# Side-chain swaps in a nanobody against a MarR family regulator

The target is a MarR family DNA-binding transcriptional regulator from Thermomonosporaceae.

Target sequence: MDDAGAPLEPRELRAWMAFLAAGHLIEHEVERQLKRDGGLSHPEFEVLLRLSAAEGERMRMSDLAREVMVSKSRLTYQVTQLERAGLVKRTACESDRRSVWAELTDAGTAALAAVRPGHREVVREVLIEVLTPEEIDLLGDALSRVAGRLRER

Starting nanobody, numbered sequentially along its chain: EVQLVESGGRLVRTGGSLRLSCAASGFTPSINAMGWFRQAPGKEREVVAAINYWFQEPTHASFVKGRFTISRDNAKNTVYLQMNSLKPEDTAVYYCAASRNFSFSRVESYSYWGQGTQVTVSS

Predicted starting complex, target first:
């Protein structure tokens, strides 16, 4: 009859709190860089990235929402902003009229190219240079396991 | 379902050039990288080059040392391996692969594989 879990041990709580704090602070710095270099929010950048990696540089809106792990309504807002900026376009799916494609434009490709150098530098500065090579490997392995388990759900 | 189809492998002379292509289809949104691997007779499969989607930056194995270049055509969803200054030691079956994981240089991180294309370099 153990309906409640045991408390987190001090080392477990420290790891959790540090992960959250570092995540928030890093997110802040990345968004500053993306705004500076391309006028993009982090969610907008993520949408462009996923489209650039997709077959034909386009994705059904439902698949894209799943990929960026947001609600359809939140994705629709982001894509609307990107479409107004000329970076994405939406087109009806010929084979399924309830489906809409989000497609990367040439301007969207250029916007990604414009932010990538600064994005690499901010990632290096805020995370990579802070860690030893061993810590980088451990972080990658540990977080990949966590992400993999959550994706199976 | 993800499918990878390699083409372009053939017999070439030492010093020659060859371009391999990998047509990809059915990608799930969780693919993080594509790469080229090779396996010579009696040897383990090894990474030749990979390209990640986050920065679209290539990584090449040291043994190719500027002779091979991986590239990607997003519109065609096709990944290429340009192979220059070919040596008999480059003789192998070349495989295209895609990864759902974040490690790009390790065979174990790749979940999807093509059937392979034979490259033979004659002396």
């Amino acid at each position: 009859m153990d309906d409640a879990g045991a408390p987190l041990e001090p080392r477990e709580l420290r790891a959790w709190m540090a992960f959250l704090a570092a995540g928030h602070l890093i997110e802040h710095e990345v968004e500053r860089q993306l705004k500076r270099d391309g006028g993009l929010s982090h969610p907008e950048f993520e949408v462009l990235l996923r489209l650039s990696a997709a077959e034909g540089e386009r994705m059904r809106m439902s698949d894209l929402a799943r990929e960026v792990m947001v609600s359809k309504s939140r994705l629709t807002y982001q894509v609307t902003q990107l479409e107004r900026a000329g970076l994405v376009k939406r087109t009806a799916c010929e084979s399924d009229r309830r489906s809409v494609w989000a497609e990367l434009t040439d301007a969207g490709t250029a916007a990604l190219a414009a932010v990538r150098p600064g994005h690499r530098e901010v990632v290096r500065e805020v995370l990579i240079e802070v860690l030893t090579p061993e810590e980088i490997d451990l972080l990658g392995d540990a977080l990949s396991r966590v992400a993999g388990r959550l994706r199976e759900r | 379902e993800v499918q990878l189809v390699e083409s372009g492998g053939r017999l070439v002379r030492t010093g020659g050039s060859l371009r391999l292509s990998c047509a990809a289809s059915g990608f799930t949104p969780s693919i993080n990288a594509m790469g080229w691997f090779r396996q010579a007779p009696g040897k383990e499969r090894e990474v030749v080059a990979a390209i990640n989607y986050w920065f679209q930056e290539p990584t090449h194995a040291s043994f190719v040392k500027g002779r091979f270049t991986i590239s990607r055509d997003n519109a065609k969803n096709t990944v290429y391996l340009q192979m220059n200054s070919l040596k008999p030691e480059d003789t192998a079956v070349y495989y295209c692969a895609a990864s759902r994981n974040f490690s790009f240089s390790r065979v174990e991180s790749y979940s999807y594989w093509g059937q392979g294309t034979q490259v033979t370099v004659s002396s």

All structures and outcomes here are computed predictions, and none has been confirmed by experiment.

## P29M, S30G and F102N

In the binder's CDR1, P29 rests against target E67 and S30 grazes it, while F102 in CDR3 lies on target S144. What happens with P29M, S30G and F102N together?

The mutant underperforms badly in silico and cannot be placed reliably on the target. A looser CDR1 or the missing aromatic ring could be responsible, but the swaps cannot be separated.

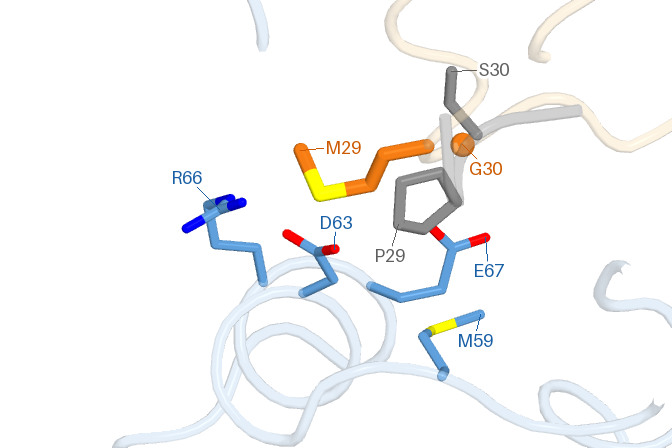
P29M and S30G near target M59, D63, R66 and E67, with old side chains gray, new ones orange and target residues blue. Only one of the repeated predictions is pictured each time, with dashes for its possible hydrogen bonds; a bond that most other predictions lack is treated as absent in the text.

## S30F, F55I and E57M

Binder S30 brushes target E67. In CDR2, F55 lies against target H119 and R120, and binder E57 forms a salt bridge with that arginine. How do S30F, F55I and E57M fare?

The calculation strongly disfavors them and finds no dependable binding arrangement. Losing a ring and a charge beside R120 may hurt, as may the added bulk at binder position 30.

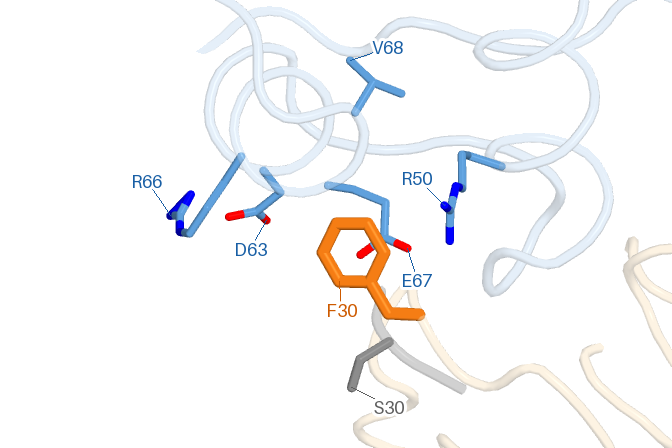
S30F, overlaid on the parent's pose, near target R50, D63 and E67.

## I31L and E57D

Binder I31 in CDR1 has no lasting target contact, and binder E57 pairs with target R120. Do the conservative swaps I31L and E57D matter?

This mutant is predicted to bind more tightly and becomes the parent sequence. D57 keeps the salt bridge on a shorter side chain, L31 grazes target A53, and binder F102 gains contact with target R151. The fit may be subtly better, though neither swap can take the credit alone.

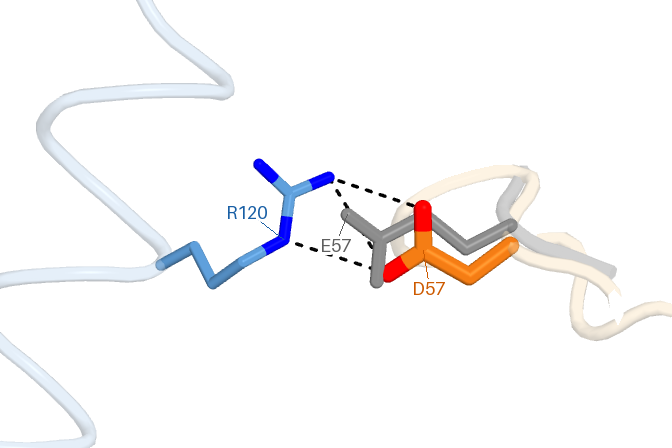
Binder E57D beside target R120.

## F55E and F102N

Binder F55 sits on target H119 and R120, and binder F102 on target S144 and R151. What follows when F55E and F102N make both positions polar?

The result is far inferior by the score, with no trustworthy placement. Although glutamate could in principle pair with R120, these helical surfaces seem to need at least one of the rings.

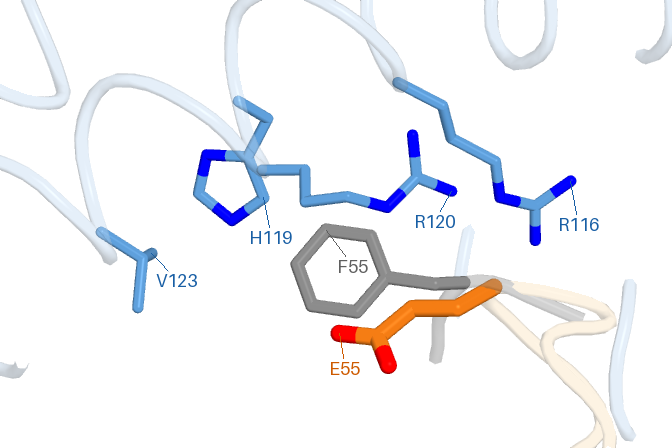
F55E, overlaid on the parent's pose, near target R116, H119, R120 and V123.

## F55Y, Q56E and S105T

Binder F55 contacts target H119 and R120, its neighbor Q56 leans on target R116, and S105 in CDR3 has no regular partner. What do F55Y, Q56E and S105T do?

Together they outperform the parent sequence in silico, and all are carried forward. Y55 keeps the ring's contacts, reaches R116 and hydrogen-bonds to H119, which loses its bond to binder W54. E56 adds a salt bridge with R116, while T105 stays uninvolved. The new polar contacts in CDR2 are a plausible source of the gain.

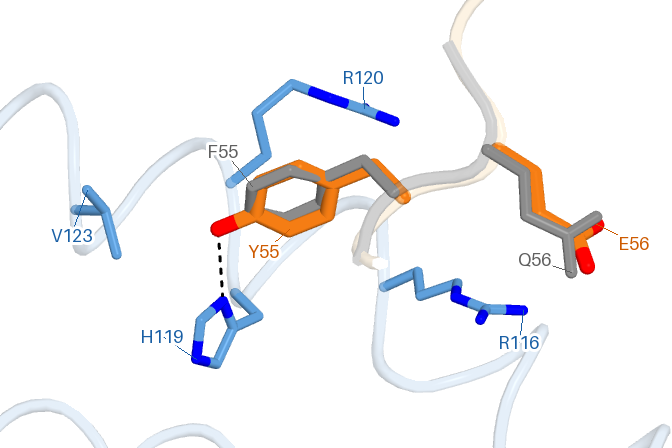
F55Y and Q56E with target R116, H119, R120 and V123.

## L31N and N32Y

In CDR1, L31 only skims target A53, and N32 does the same with target R50. How does the binder respond to L31N and N32Y?

It is predicted to bind far more weakly, and its position becomes uncertain. Such light contacts do not explain the loss; these residues may instead help shape the loop.

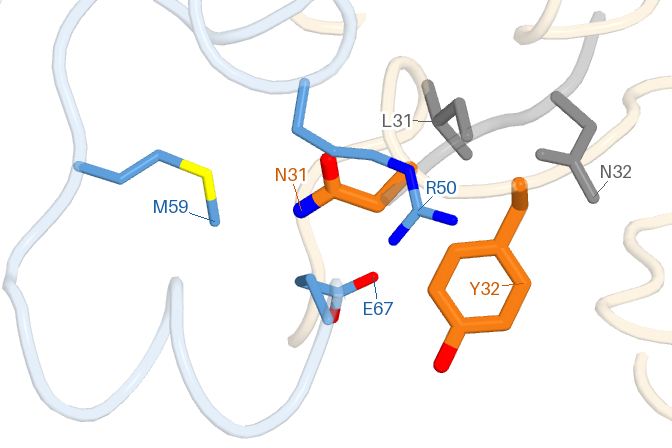
L31N and N32Y near target R50, M59 and E67.

## P29G

Binder P29 lies against target M59 and E67. What comes of P29G, which trades the most constrained residue for the most flexible?

The calculation favors this swap, and it joins the parent sequence. G29 makes only glancing contacts, but its neighbors engage: F27 gains a backbone hydrogen bond to target E55, S30 settles against target R50, and L31 bonds backbone to backbone with target A53. Glycine probably lets CDR1 adopt a closer-fitting shape.

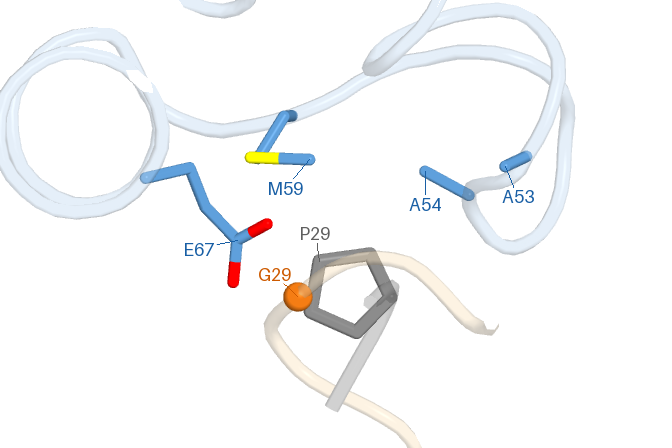
P29G near target A53, A54, M59 and E67.

## T28N and Y55E

T28 in CDR1 grazes target M59 and D63. Binder Y55 spans target R116, H119 and R120, hydrogen-bonding to the histidine. Where do T28N and Y55E lead?

The mutant underperforms by a wide margin in silico, and no credible complex emerges. Both mutants with glutamate at binder position 55 fare this way, suggesting that the ring matters, although neither isolates it.

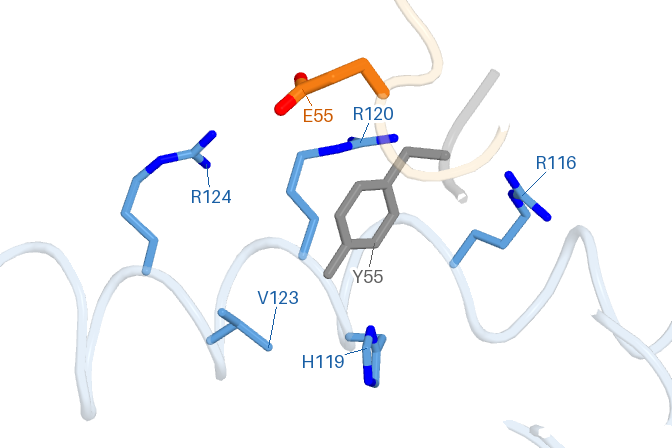
Y55E among target R116, H119, R120, V123 and R124.

## G29V and L31I

Binder G29 lightly meets target A53 to E55, M59 and E67, while binder L31 bonds to the backbone of A53. What is the effect of G29V and L31I?

Predicted binding is weaker. I31 retains the backbone bond, and V29 skims only M59 and E67. Branched valine may restrict a loop shape that glycine allows, though isoleucine could contribute.

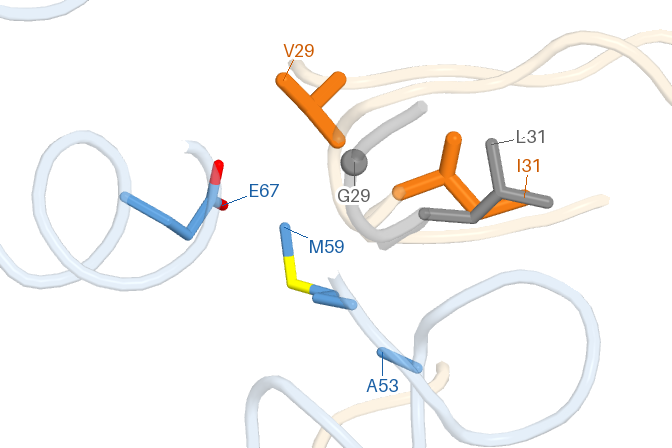
G29V and L31I beside target A53, M59 and E67.

## F27K and G29K

Binder F27 makes a backbone hydrogen bond to target E55, and binder G29 sits near target E55 and E67. How do the positive charges of F27K and G29K fare beside these acids?

They are heavily disfavored by the calculation, which yields no reliable pose. Any attraction is perhaps outweighed by losing both glycine's freedom and a phenylalanine that often supports the CDR1 fold.

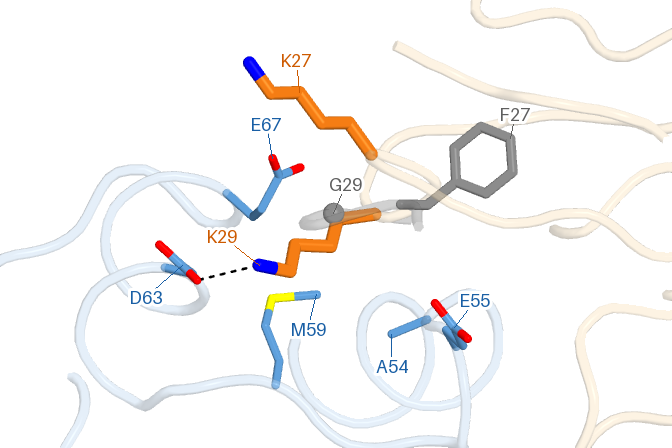
F27K and G29K near target E55, M59, D63 and E67.

## E56Y

Binder E56 rests on target R116 and forms a salt bridge with it. What does E56Y change?

By the score the mutant is about level, so the parent sequence keeps E56. Y56 still leans on R116 and hydrogen-bonds to the side chain and backbone of target S52. These bonds may offset the loss of the salt bridge and of binder Y53's backbone hydrogen bond to R116.

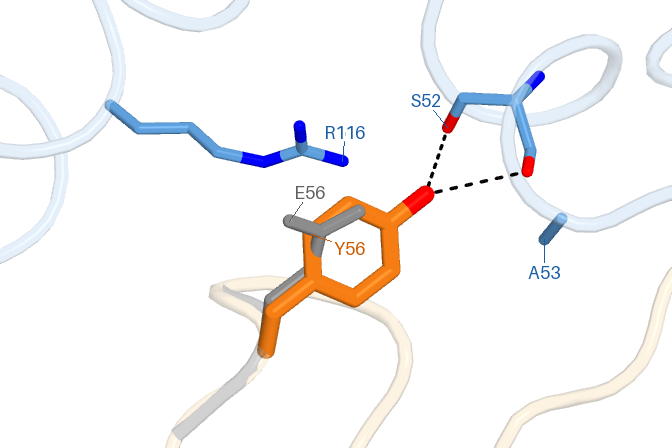
E56Y with target S52, A53 and R116.

## S30K

Binder S30 nestles against target R50 and A53 and hydrogen-bonds to target E67. What happens when S30K puts a long, positive side chain here?

Binding is predicted to be much weaker. K30 contacts R50, bringing like charges together, and the backbone bonds from binder F27 and L31 disappear. Repulsion and bulk probably push CDR1 out of position.

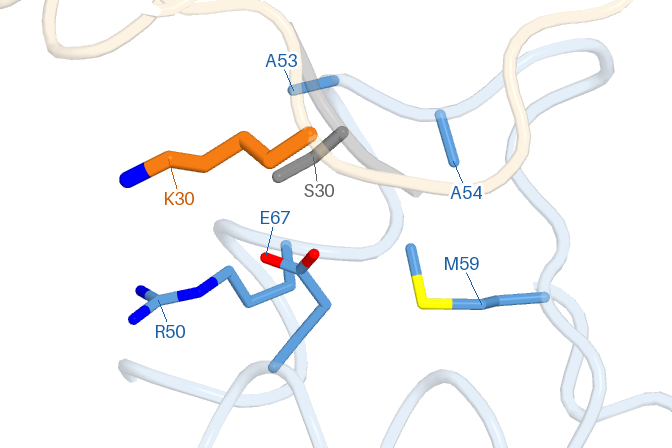
S30K near target R50, A53, M59 and E67.

## G29E and L31I

Target E67 is among binder G29's light contacts, and binder L31 holds the backbone of target A53. How does a mutant with G29E and L31I compare?

It is inferior by the score. I31 keeps the backbone bond, but E29 lies close to the like charge of E67. Repulsion or lost flexibility may outweigh a new salt bridge between binder R100 and target E67; isoleucine's share is again unknown.

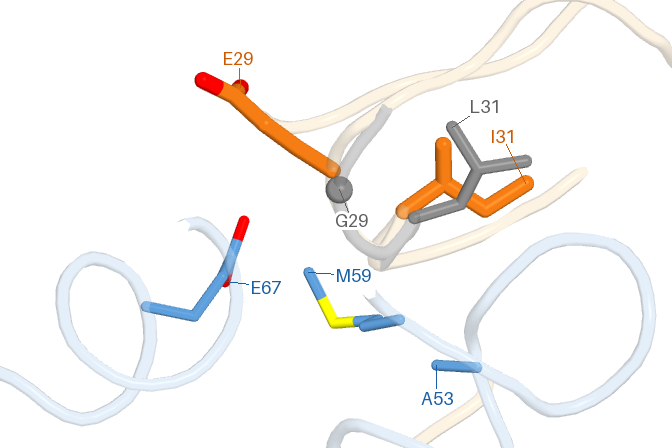
G29E and L31I beside target A53, M59 and E67.

## F27N, G29F and W54L

Binder F27 bonds to target E55, which binder G29 also brushes. W54 in CDR2 lies on target L49 and H119, with a backbone hydrogen bond to target R116. What do F27N, G29F and W54L bring?

The mutant greatly underperforms in silico, and the binder shifts. N27 has no stable contact, F29 meets target M59, D63 and E67, and L54 touches target L49 and R50 but not H119. Binder G26 loses its backbone bond and S30 its packing. Leucine may be too small to span the two helices, though the CDR1 swaps could also drive the shift.

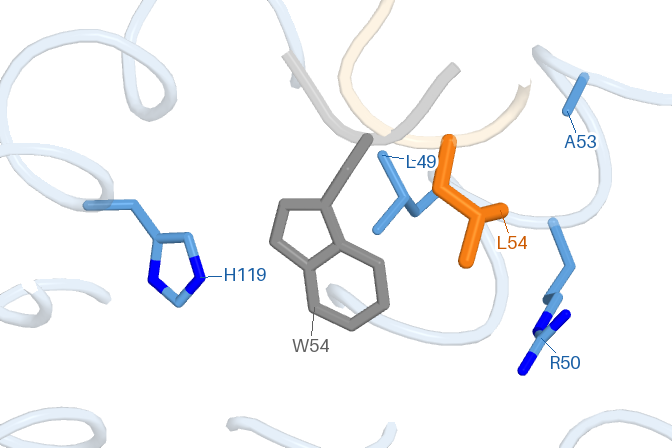
W54L among target L49, R50, A53 and H119.

## G26N and G29V

G26 in CDR1 makes a backbone hydrogen bond to target E55, and binder G29 skims the same target loop. What if G26N and G29V replace both glycines?

The pair is disfavored by the calculation. N26 keeps the bond, binder F27 gains contact with target A54 and E55, and binder N32 bonds to target R50, none of which explains the decline. V29 again grazes only target M59 and E67, so losing G29 is a reasonable suspect.

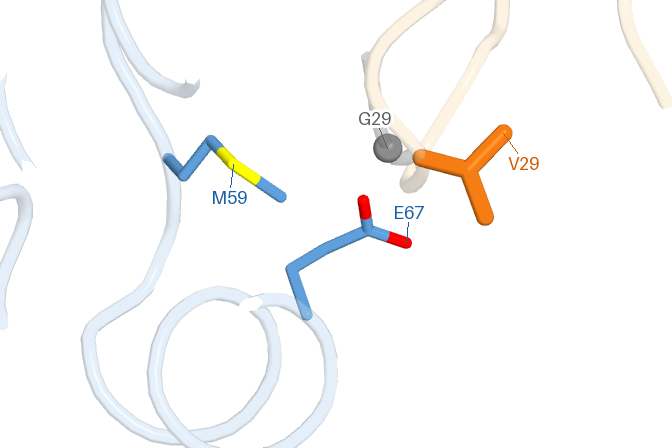
G29V near target M59 and E67.

## G26Y, Y55Q and E56Y

Binder G26 bonds to target E55, binder Y55 covers target R116, H119 and R120, and binder E56 pairs with R116. How do G26Y, Y55Q and E56Y perform together?

The mutant is far inferior by the score. Y26 keeps the backbone bond and Y56 again reaches target S52, but Q55 touches only R120. Binder F27 gains packing, while S30 leaves target R50, Y53 loses its backbone bond and D57 its salt bridge. Since E56Y alone is about neutral, the missing ring at position 55 is a likely cause, though G26Y is not excluded.

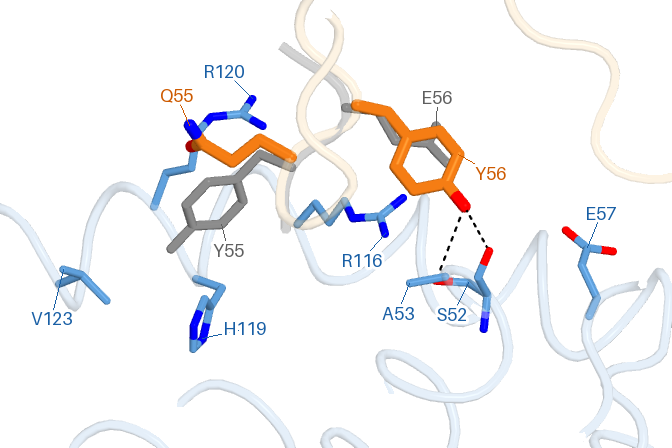
Y55Q and E56Y near target S52, R116, H119 and R120.

## The final design and what the target favors

The best design is the one reached with P29G. It carries P29G, I31L, F55Y, Q56E, E57D and S105T, has a confidently modelled interface, and is predicted to bind far more tightly than the start.

Final sequence: EVQLVESGGRLVRTGGSLRLSCAASGFTGSLNAMGWFRQAPGKEREVVAAINYWYEDPTHASFVKGRFTISRDNAKNTVYLQMNSLKPEDTAVYYCAASRNFSFTRVESYSYWGQGTQVTVSS

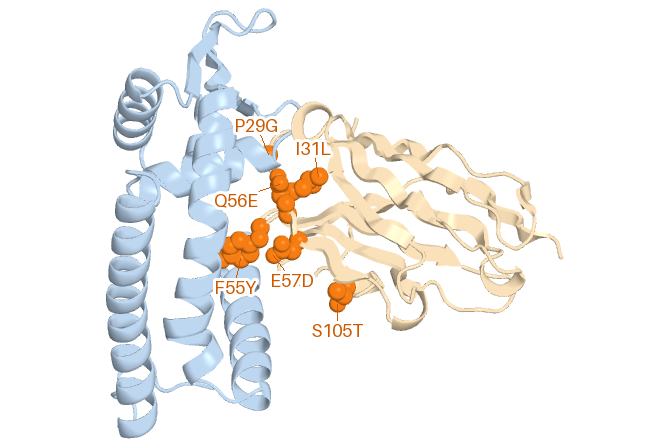
The final complex, with the target pale blue, the binder pale orange and side chains that differ from the start as orange spheres.

The predictions favor an aromatic and acidic CDR2 against the target helix bearing R116, H119 and R120. Binder Y53 and W54 also reach target A53 and L49, respectively. Binder position 55 suits a ring, with tyrosine adding a hydrogen bond, and position 57 suits an acid facing target R120. Position 56 accepts glutamate or tyrosine. In CDR3, F102 covers target S144 and A147 and seems worth keeping, though it is never changed alone.

In CDR1, the predictions favor small residues: glycine at 29 and serine at 30, with G26, F27 and L31 making backbone hydrogen bonds to target E55 and A53. They disfavor lysine at binder position 30, beside target R50. On the less direct evidence of combined swaps, they also argue against replacing G29 or removing the binder's rings at 27, 54, 55 and 102.